Residue replacements in a helical minibinder against the tryptophan-centred surface of a Nitrospira M15C peptidase

The most distinctive residue of the site was a tryptophan in a loop of the target, a broad aromatic surface with a histidine-bearing helix on one side and a tyrosine on the other. The target was a Peptidase M15C domain-containing protein from Nitrospira, and the binder was an 80-residue helical minibinder. Structures and outcomes alike were computed, the outcomes from scores of the modelled interface, and nothing was measured at the bench.

Target sequence: MADRDLNHLHPQVEAAARAAIAECEAAGMPVLVTCTYRSDQEQNELYAQGRTKPGRIVTNARAGESFHQYRLALDLYPLVNGKPDFSGTHPNWHKIAAIFIKHGFEWGYNWKRFREMPHFQMTGGHPLSYYQRGGQL

Starting binder sequence: NEERLRMSPENREILSKRVLALFEEHKGKATFDEASDGAEDLFEAKGLLASYTKRQFQLALIDLYEKFEEQFAAEARAAQ

This is the structural model for those sequences.
């Protein structure tokens, strides 16, 4: 089961995420957090989907290649009538994203090679390799 | 922080004109996907996308999209 615990985010990311979630809720746009920390094993299992396992491809990142592993990313969905919006079409998506961006997040929407609609990350402007070498936010 | 996220007035006007044109092309009802794809393509083609962080571009785009969405919705209501 995916880790959904905000306490498992980097402390700066956790504080920003909790503030952004609260602002979304106050605006009538509740969200469901579906992923925070992701282990090597979980990342490789996701990578296998659509390659050696059935399903659509959901990531191009192997173990060590996801900001989720460094506690710098979370996935979320708008809740619409108590249900997550899996369609990706509800107008709350861009409204929630604007709130998260103002709290310091980068939204995974419109990544040219691979669009990750639910994905939000806070990298401090450092590339992934910085964190792979033990860099800190 | 809001000033760190601001796009230059000149480039914001370029983006604004593109988003407006996308709404006009779609008879006042552009989806966010249509506006986003068209705006990103224009900025890449003009060599402007690299001038901004993804956050700067995304926030400007969302602001402009919501502005024109409301403007066209208001115009449609006034025409009734």
């Amino acid at each position: 089961m995916a880790d959904r615990d905000l306490n498992h985010l980097h402390p700066q990311v956790e504080a920003a995420a909790r503030a952004a979630i609260a602002e979304c809720e106050a605006a009538g746009m509740p969200v469901l957090v579906t992923c925070t920390y992701r282990s090597d094993q979980e990342q490789n299992e996701l990578y296998a989907q659509g390659r050696t396992k059935p399903g659509r491809i959901v990531t191009n990142a192997r173990a060590g290649e996801s900001f989720h592993q460094y506690r710098l990313a979370l996935d979320l969905y708008p809740l619409v009538n108590g249900k997550p919006d899996f369609s990706g079409t509800h107008p709350n998506w861009h409204k929630i994203a604007a709130i998260f961006i103002k709290h310091g997040f980068e939204w995974g929407y419109n990544w040219k090679r691979f669009r990750e609609m639910p994905h939000f990350q806070m990298t401090g402007g450092h590339p992934l390799s910085y964190y792979q070498r033990g860099g800190q936010l | 922080n809001e000033e760190r996220l601001r796009m230059s007035p000149e480039n914001r006007e370029i983006l604004s004109k593109r988003v407006l044109a996308l709404f006009e092309e779609h008879k006042g009802k552009a989806t966010f996907d249509e506006a986003s794809d068209g705006a990103e393509d224009l900025f890449e083609a003009k060599g402007l996308l690299a001038s901004y962080t993804k956050r700067q571009f995304q926030l400007a785009l969302i602001d402009l999209y919501e502005k024109f969405e409301e403007q066209f919705a208001a115009e449609a209501r006034a025409a009734q």

The tryptophan was target Trp107. In the starting model, three binder residues lay against it: Phe32 on helix 2, and Gln58 and Ile62 on helix 3. Phe32 also covered target His94 and Tyr109, and Ile62 reached target His94 and Ala98. Around this centre the target was largely basic. Binder Asp37 paired with target Arg115, and binder Glu44 with target Lys112, while binder Arg55 lay along the loop containing target Gly104, Phe105 and Glu106. The starting binder served as the first current lead, and each variant was compared with the current lead of its moment.

The first variant carried p.Ile62Thr and p.Tyr65Thr, both on helix 3. Ile62 had packed against target His94, Ala98 and Trp107, and Tyr65 against His94. Predicted affinity decreased greatly, and the current lead was kept. The binder could not be placed with confidence, so no new contacts could be assigned. Threonine is smaller than either original residue and more polar than isoleucine, which probably weakened the cover over His94, though the two effects could not be separated.

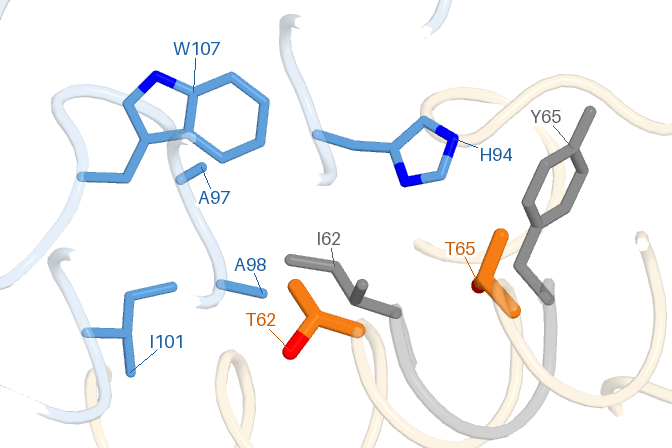
Close-up of p.Ile62Thr and p.Tyr65Thr with target His94, Ala97, Ala98, Ile101 and Trp107; the old side chains are gray, the new ones orange and the target's residues blue. Only one of the repeated predictions is pictured each time, with dashes for its possible hydrogen bonds; the description keeps to bonds found in a majority of the models.

The next variant combined p.Leu5Phe, in the loop before helix 1, with p.Tyr65Phe. Leu5 had only brushed target Lys102, and Tyr65 had rested on target His94. The variant scored below the current lead, which stayed in place. The model gave no reliable position for either new side chain. Loss of the tyrosine hydroxyl beside a polar histidine may have contributed, as may the bulkier ring at position 5.

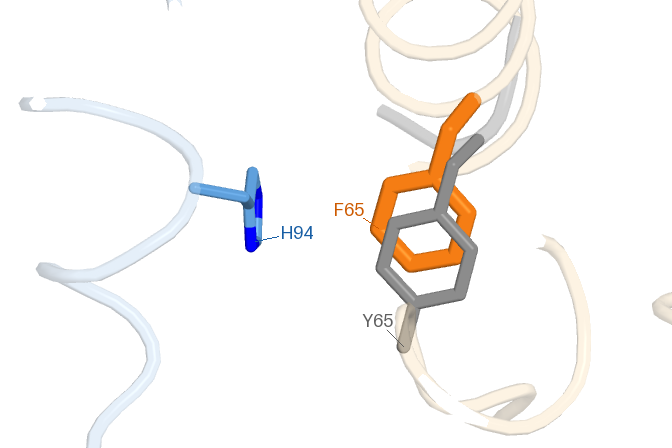
Close-up of p.Tyr65Phe with target His94.

Helix 3 was then changed at two places, with p.Arg55His and p.Glu66Asp. Arg55 had hydrogen-bonded to the backbone of target Ile101 and Phe105 and packed along Ile101, Gly104, Phe105 and Glu106; Glu66 had packed on target His94. Predicted affinity decreased, and neither replacement was carried forward. The new contacts remained undefined. A ring at position 55 may have suited this loop poorly, but the paired change left that open.

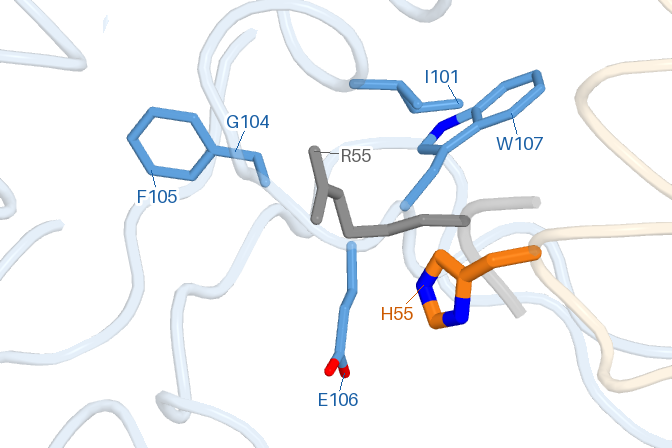
Close-up of p.Arg55His with target Ile101, Gly104, Phe105, Glu106 and Trp107.

A further variant joined p.Gln58Val to p.Ile62Tyr. Gln58 had packed on target Ile101 and Trp107 and hydrogen-bonded to the Trp107 backbone, next to Ile62 with its contacts to target His94, Ala98 and Trp107. It scored far below the current lead, which was retained. No dependable arrangement of the interface emerged. Valine cannot form the side-chain hydrogen bond that glutamine made, and tyrosine is larger and more polar than isoleucine; either change could have been responsible.

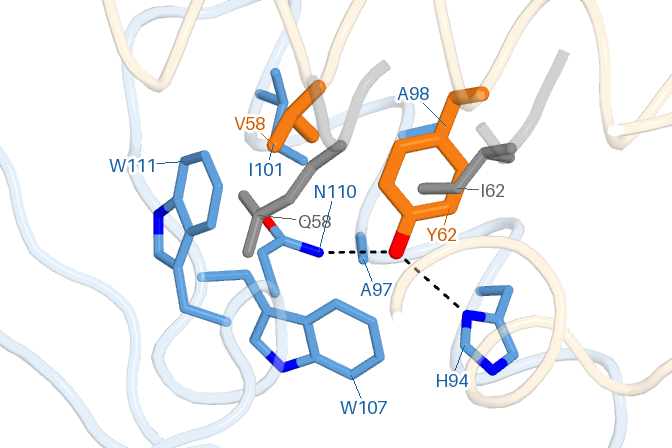
Close-up of p.Ile62Tyr and p.Gln58Val with target His94, Ala97, Ala98, Ile101, Trp107, Asn110 and Trp111.

Gln58 was also replaced in a variant with p.Gln58Met and p.Glu66Ile. The glutamine had held the Trp107 backbone and packed on target Ile101 and Trp107, while Glu66 had lain against target His94. Predicted affinity fell by a large margin, so the current lead did not change. Contacts could not be read from the uncertain model. Methionine lacks the amide of glutamine, and isoleucine removed a negative charge near a basic part of the target, so a loss of polar character is a plausible common thread.

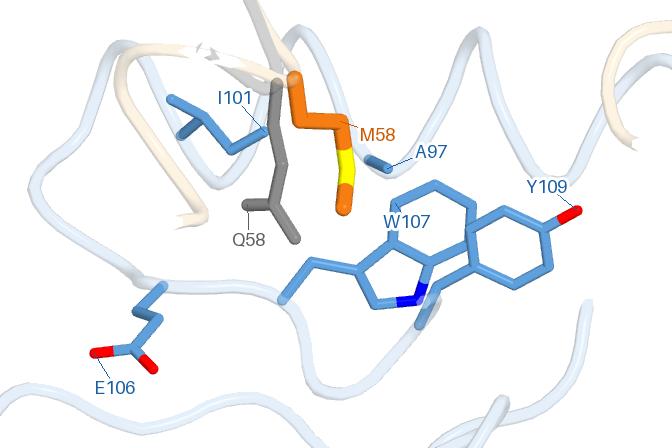
Close-up of p.Gln58Met, with the variant laid onto the earlier design's pose, and target Ala97, Ile101, Glu106, Trp107 and Tyr109.

Two phenylalanines were introduced together as p.Lys54Phe and p.Ile62Phe. Lys54, on helix 3, had packed on target Glu106 and Trp111, and Ile62 on target His94, Ala98 and Trp107. The result was a large decrease in predicted affinity, and the current lead stood. Neither phenylalanine had a trustworthy set of contacts. The first replacement removed a positive charge close to target Glu106, and the second put a bulkier side chain in the place of isoleucine; their shares in the loss were not resolved.

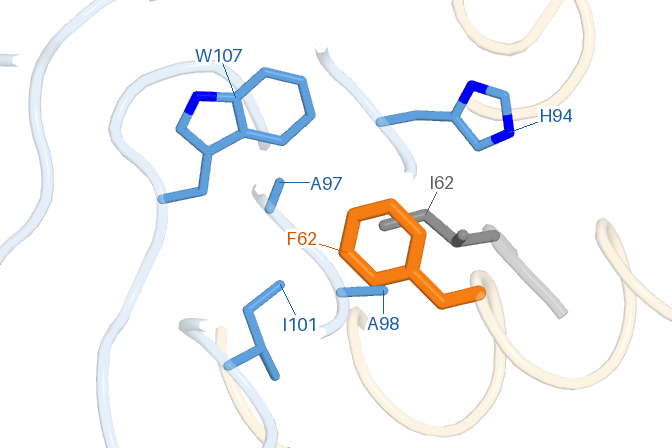
Close-up of p.Ile62Phe with target His94, Ala97, Ala98, Ile101 and Trp107.

Another variant paired p.Glu44Asp on helix 2 with p.Ile62Gly on helix 3. Glu44 had formed a salt bridge with target Lys112, and Ile62 had filled the space by target His94, Ala98 and Trp107. This variant scored far below the current lead and was set aside. Its placement on the target was too uncertain to show whether the salt bridge survived. Glycine has no side chain with which to cover those residues, a likely part of the loss, and aspartate is shorter than glutamate.

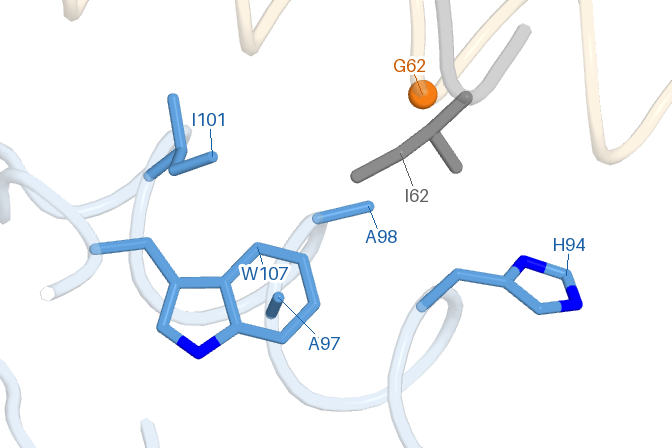
Close-up of p.Ile62Gly with target His94, Ala97, Ala98, Ile101 and Trp107.

On helix 2, p.Phe32Val and p.Glu40Thr were tested together. Phe32 had packed on target His94, Trp107 and Tyr109, all three with aromatic rings, and Glu40 had packed on target Lys112. Predicted affinity decreased, though not by the widest margins seen to that point, and the current lead was kept. The new contacts could not be established. Valine offers no aromatic ring, and threonine no negative charge for the lysine, so both replacements may have cost something.

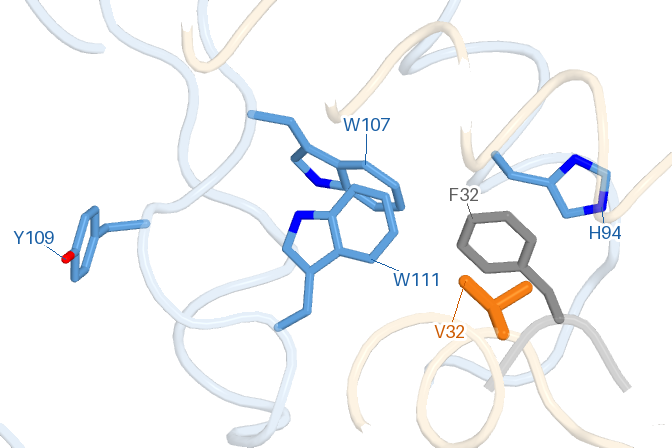
Close-up of p.Phe32Val with target His94, Trp107, Tyr109 and Trp111.

The two residues flanking target Trp107 were then altered more conservatively, with p.Phe32Leu and p.Ile62Val. Phe32 had covered target His94, Trp107 and Tyr109, and Ile62 had covered His94, Ala98 and Trp107. The variant nonetheless scored far below the current lead, which remained unchanged. No confident placement was obtained. Both new residues are hydrophobic, so greasy character alone was apparently insufficient; the lost ring and the smaller side chain at position 62 are the likely causes, in unknown proportion.

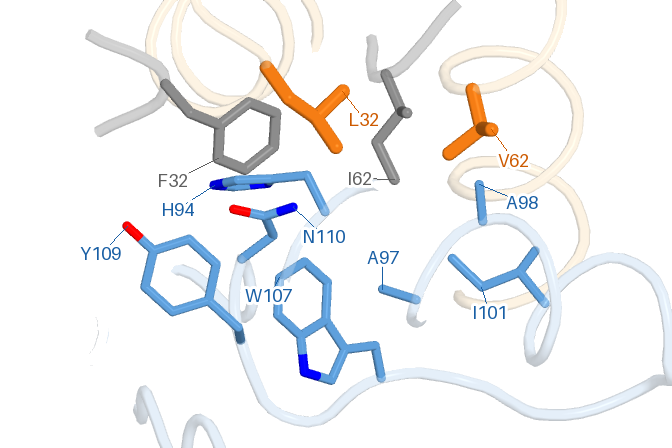
Close-up of p.Ile62Val and p.Phe32Leu with target His94, Ala97, Ala98, Ile101, Trp107, Tyr109 and Asn110.

A single replacement, p.Tyr65His, addressed the tyrosine that had rested on target His94. Predicted affinity decreased, and Tyr65 was retained in the current lead. The contacts of the histidine were not resolved. Because nothing else had changed, the decrease belonged to this replacement. Histidine has a smaller, more polar ring than tyrosine and lacks its hydroxyl, which may have made it a poorer partner for His94.

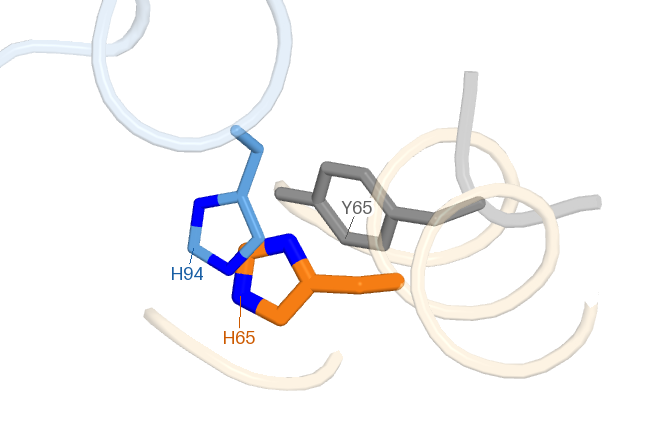
Close-up of p.Tyr65His with target His94.

The next variant held p.Gln58Trp and p.Ile62Thr. Gln58 had bonded to the Trp107 backbone and packed on target Ile101 and Trp107, and Ile62 had packed on target His94, Ala98 and Trp107. The variant fell far below the current lead in score and was not adopted. The model supplied no secure contacts for either residue. Tryptophan is much bulkier than glutamine and may not have fitted the same space, while threonine again brought polarity to a hydrophobic position.

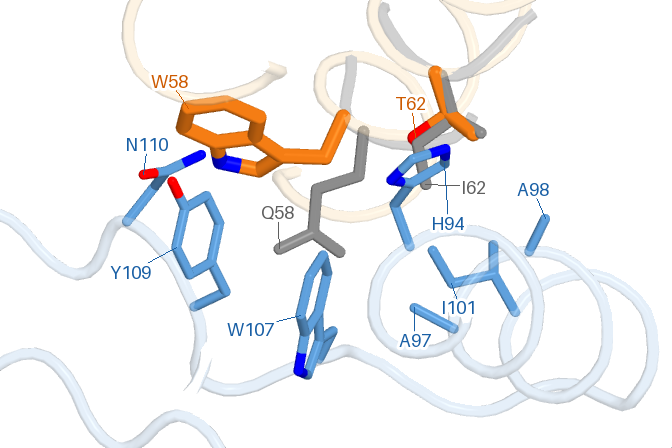
Close-up of p.Gln58Trp and p.Ile62Thr, with the variant laid onto the earlier design's pose, and target His94, Ala97, Ala98, Ile101, Trp107, Tyr109 and Asn110.

Helices 2 and 3 were changed together by p.Phe32Lys and p.Arg55Tyr. Phe32 had met the aromatic group of target His94, Trp107 and Tyr109, and Arg55 had hydrogen-bonded to the backbone of target Ile101 and Phe105 while packing on the loop up to Glu106. A large decrease in predicted affinity followed, leaving the current lead as it was. Where the new side chains lay was not clear. Lysine replaced an aromatic ring with a charged chain, a probable handicap at position 32, but the tyrosine may have contributed too.

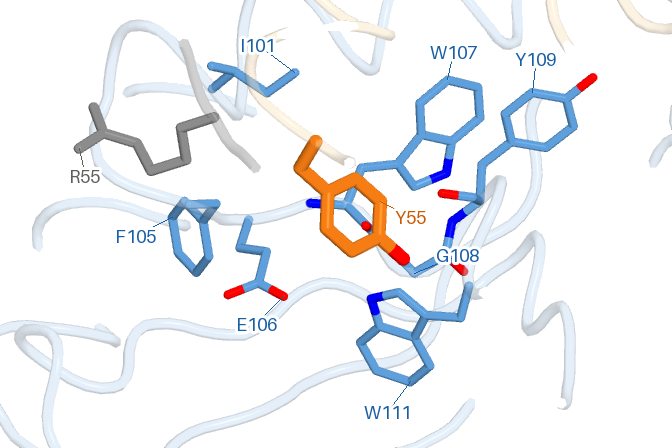
Close-up of p.Arg55Tyr, with the variant laid onto the earlier design's pose, and target Ile101, Phe105, Glu106, Trp107, Gly108, Tyr109 and Trp111.

A variant with p.Asp33Glu on helix 2 and p.Glu66Asp on helix 3 followed. Asp33 had packed on and hydrogen-bonded to target Tyr109, and Glu66 had packed on target His94. Predicted affinity increased, and this variant became the current lead, with both replacements carried forward. Glu33 had no lasting contact with the target, whereas Asp66 hydrogen-bonded to target His94 and packed on Lys95. The gain may have come from the acidic side chain at position 66 meeting these residues, although the paired change prevented a firm assignment.

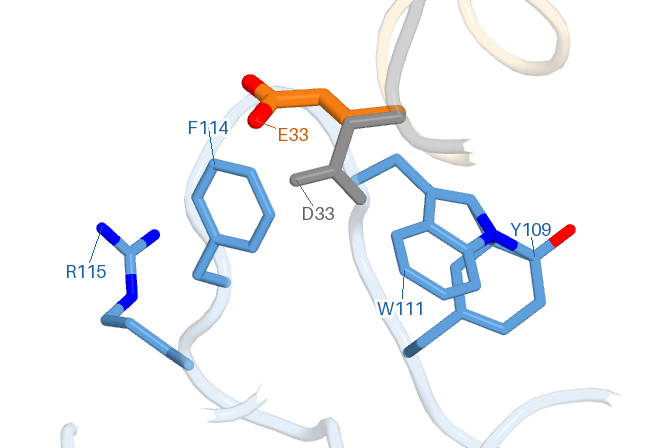
Close-up of p.Asp33Glu with target Tyr109, Trp111, Phe114 and Arg115.

From this new lead, p.Leu5Ala and p.Asp66Asn were combined. Leu5 had lightly touched target Ile101 and Lys102, and Asp66 had hydrogen-bonded to target His94 and packed on Lys95. The variant scored far below the current lead, so Leu5 and Asp66 were both kept. No contacts could be assigned with confidence. Asparagine is similar in size to aspartate but uncharged, which probably suited the neighbourhood of Lys95 less well; alanine also reduced the hydrophobic surface at position 5.

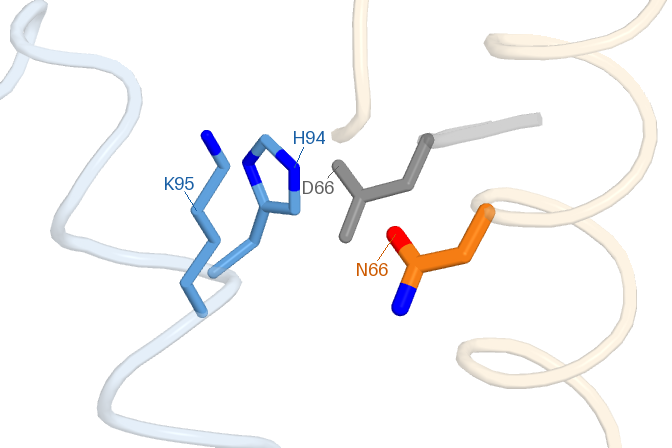
Close-up of p.Asp66Asn with target His94 and Lys95.

Helix 3 was next changed by p.Arg55Ser and p.Glu75Ala. Arg55 had hydrogen-bonded to the backbone of target Ile101 and Phe105 and packed on Ile101, Gly104, Phe105 and Glu106, whereas Glu75 had no steady contact with the target. Predicted affinity increased by a large margin, and both replacements entered the current lead. Ser55 made only light contact with target Ile101, Phe105 and Glu106, Ala75 made none that lasted, and Gln58 no longer packed on Trp107. The contacts therefore did not explain the gain, and neither replacement could be credited alone.

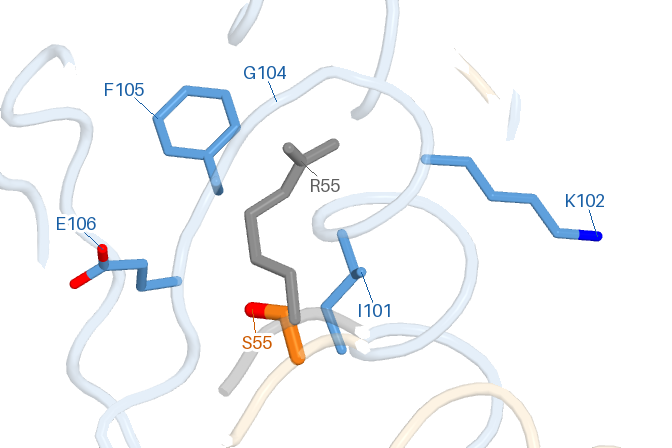
Close-up of p.Arg55Ser with target Ile101, Lys102, Gly104, Phe105 and Glu106.

The single replacement p.Ala60Gly lay on helix 3, at a position without steady contact with the target. Predicted affinity decreased greatly, and Ala60 was retained. The binder's placement became uncertain. Glycine makes helices more flexible than alanine does, so a less stable helix 3 is the likely explanation, since no direct contact was available to lose.

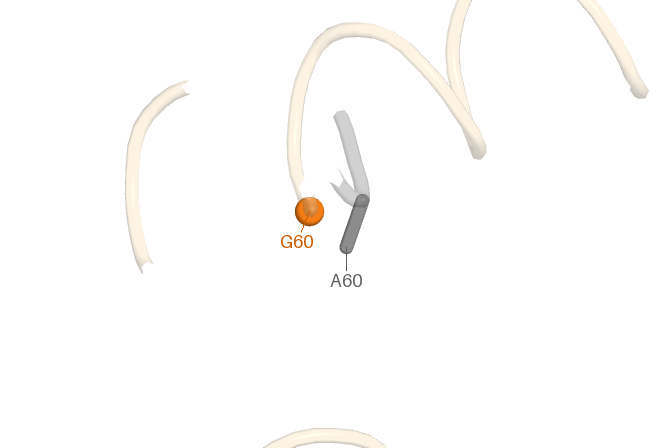
Close-up of p.Ala60Gly, with no target residue close enough to be drawn.

Position 5 was tested alone with p.Leu5Lys. In the current lead, Leu5 packed on target Ile101. The variant scored far below that lead, and the leucine was kept. Lys5 held no steady contact with the target. A charged side chain is a poor substitute for leucine against a hydrophobic isoleucine, and target Lys102 nearby carries the same charge, so the loss was chemically reasonable.

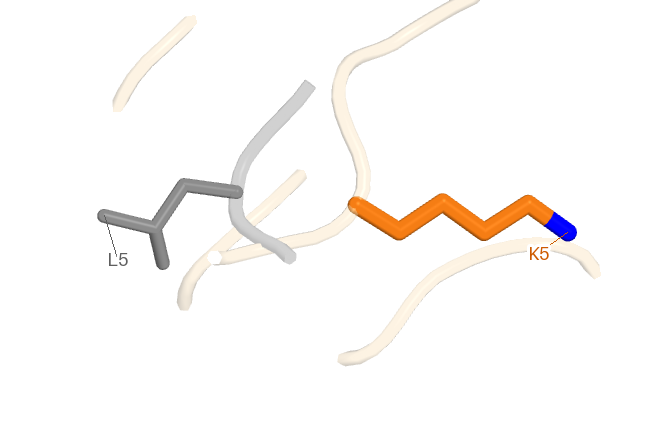
Close-up of p.Leu5Lys, with the old binder laid onto the new pose and no target residue close enough to be drawn.

The single replacement p.Leu20Lys changed helix 1 at a residue that had no steady contact with the target. Predicted affinity increased, and the variant became the current lead. Lys20 did not touch the target either. Elsewhere, Arg4 gained a hydrogen bond to the backbone of target Lys102, and Leu5 gained packing on Lys102. Any benefit at the interface was therefore indirect, and the contacts did not show how position 20 produced it.

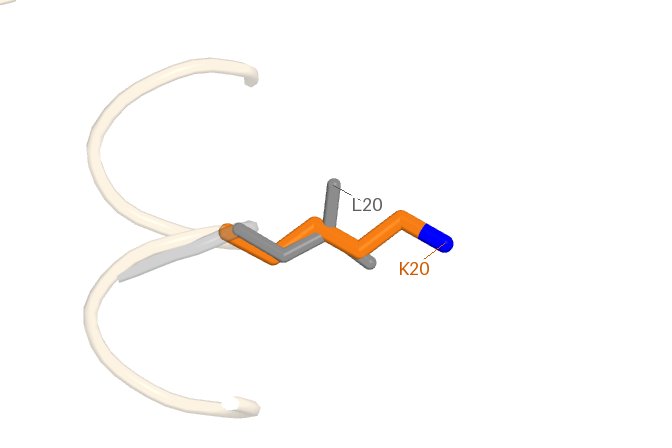
Close-up of p.Leu20Lys, with no target residue close enough to be drawn.

This last variant was the best design overall, and its predicted affinity was far above that of the starting binder. It combined p.Leu20Lys, p.Asp33Glu, p.Arg55Ser, p.Glu66Asp and p.Glu75Ala.

Final binder sequence: NEERLRMSPENREILSKRVKALFEEHKGKATFEEASDGAEDLFEAKGLLASYTKSQFQLALIDLYDKFEEQFAAAARAAQ

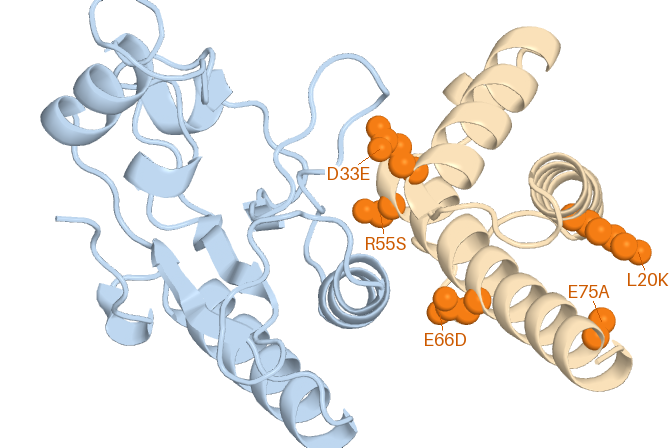
The whole final complex, with the target pale blue, the binder pale orange and the side chains that differ from the start shown as orange spheres.

In the final model, which was predicted with confidence, Phe32 still covered target His94, Trp107 and Tyr109, and Ile62 covered His94 and Ala98. Glu33 now formed a salt bridge with target Arg115, as did Asp37 and Glu40. Asp41 paired with Lys112, and Asp66 paired with Lys95 while hydrogen-bonding to His94. Lys54 and Phe57 packed on target Trp111, and Lys54 also hydrogen-bonded to Asn110 and the Trp107 backbone. Gln58 hydrogen-bonded to the Tyr109 backbone.

Taken together, the predictions favored an aromatic residue at binder position 32 against His94, Trp107 and Tyr109: valine, leucine and lysine all accompanied losses, though never alone. They favored isoleucine at position 62, where smaller, larger and more polar replacements all appeared in much weaker variants, again always with a partner. Tyrosine was preferred at position 65, with the histidine variant giving the only isolated evidence. Glutamine was preferred at position 58, where every alternative came with a large loss but also with a second change. Leucine suited position 5 beside Ile101 and Lys102; lysine there was clearly unfavorable by itself.

The basic residues Lys95, Lys112 and Arg115 called for acidic partners, supplied in the final model by helix 2 and by Asp66. Aspartate at 66 appeared in a weaker variant beside p.Arg55His and in a stronger one beside p.Asp33Glu, so its value may depend on its surroundings. At position 55, small serine accompanied a large gain and the ringed residues accompanied losses, but its separate effect remained unknown. The predictions also advised against glycine at position 60 within helix 3, and the gain from lysine at position 20 showed that residues away from the contact surface deserved attention too.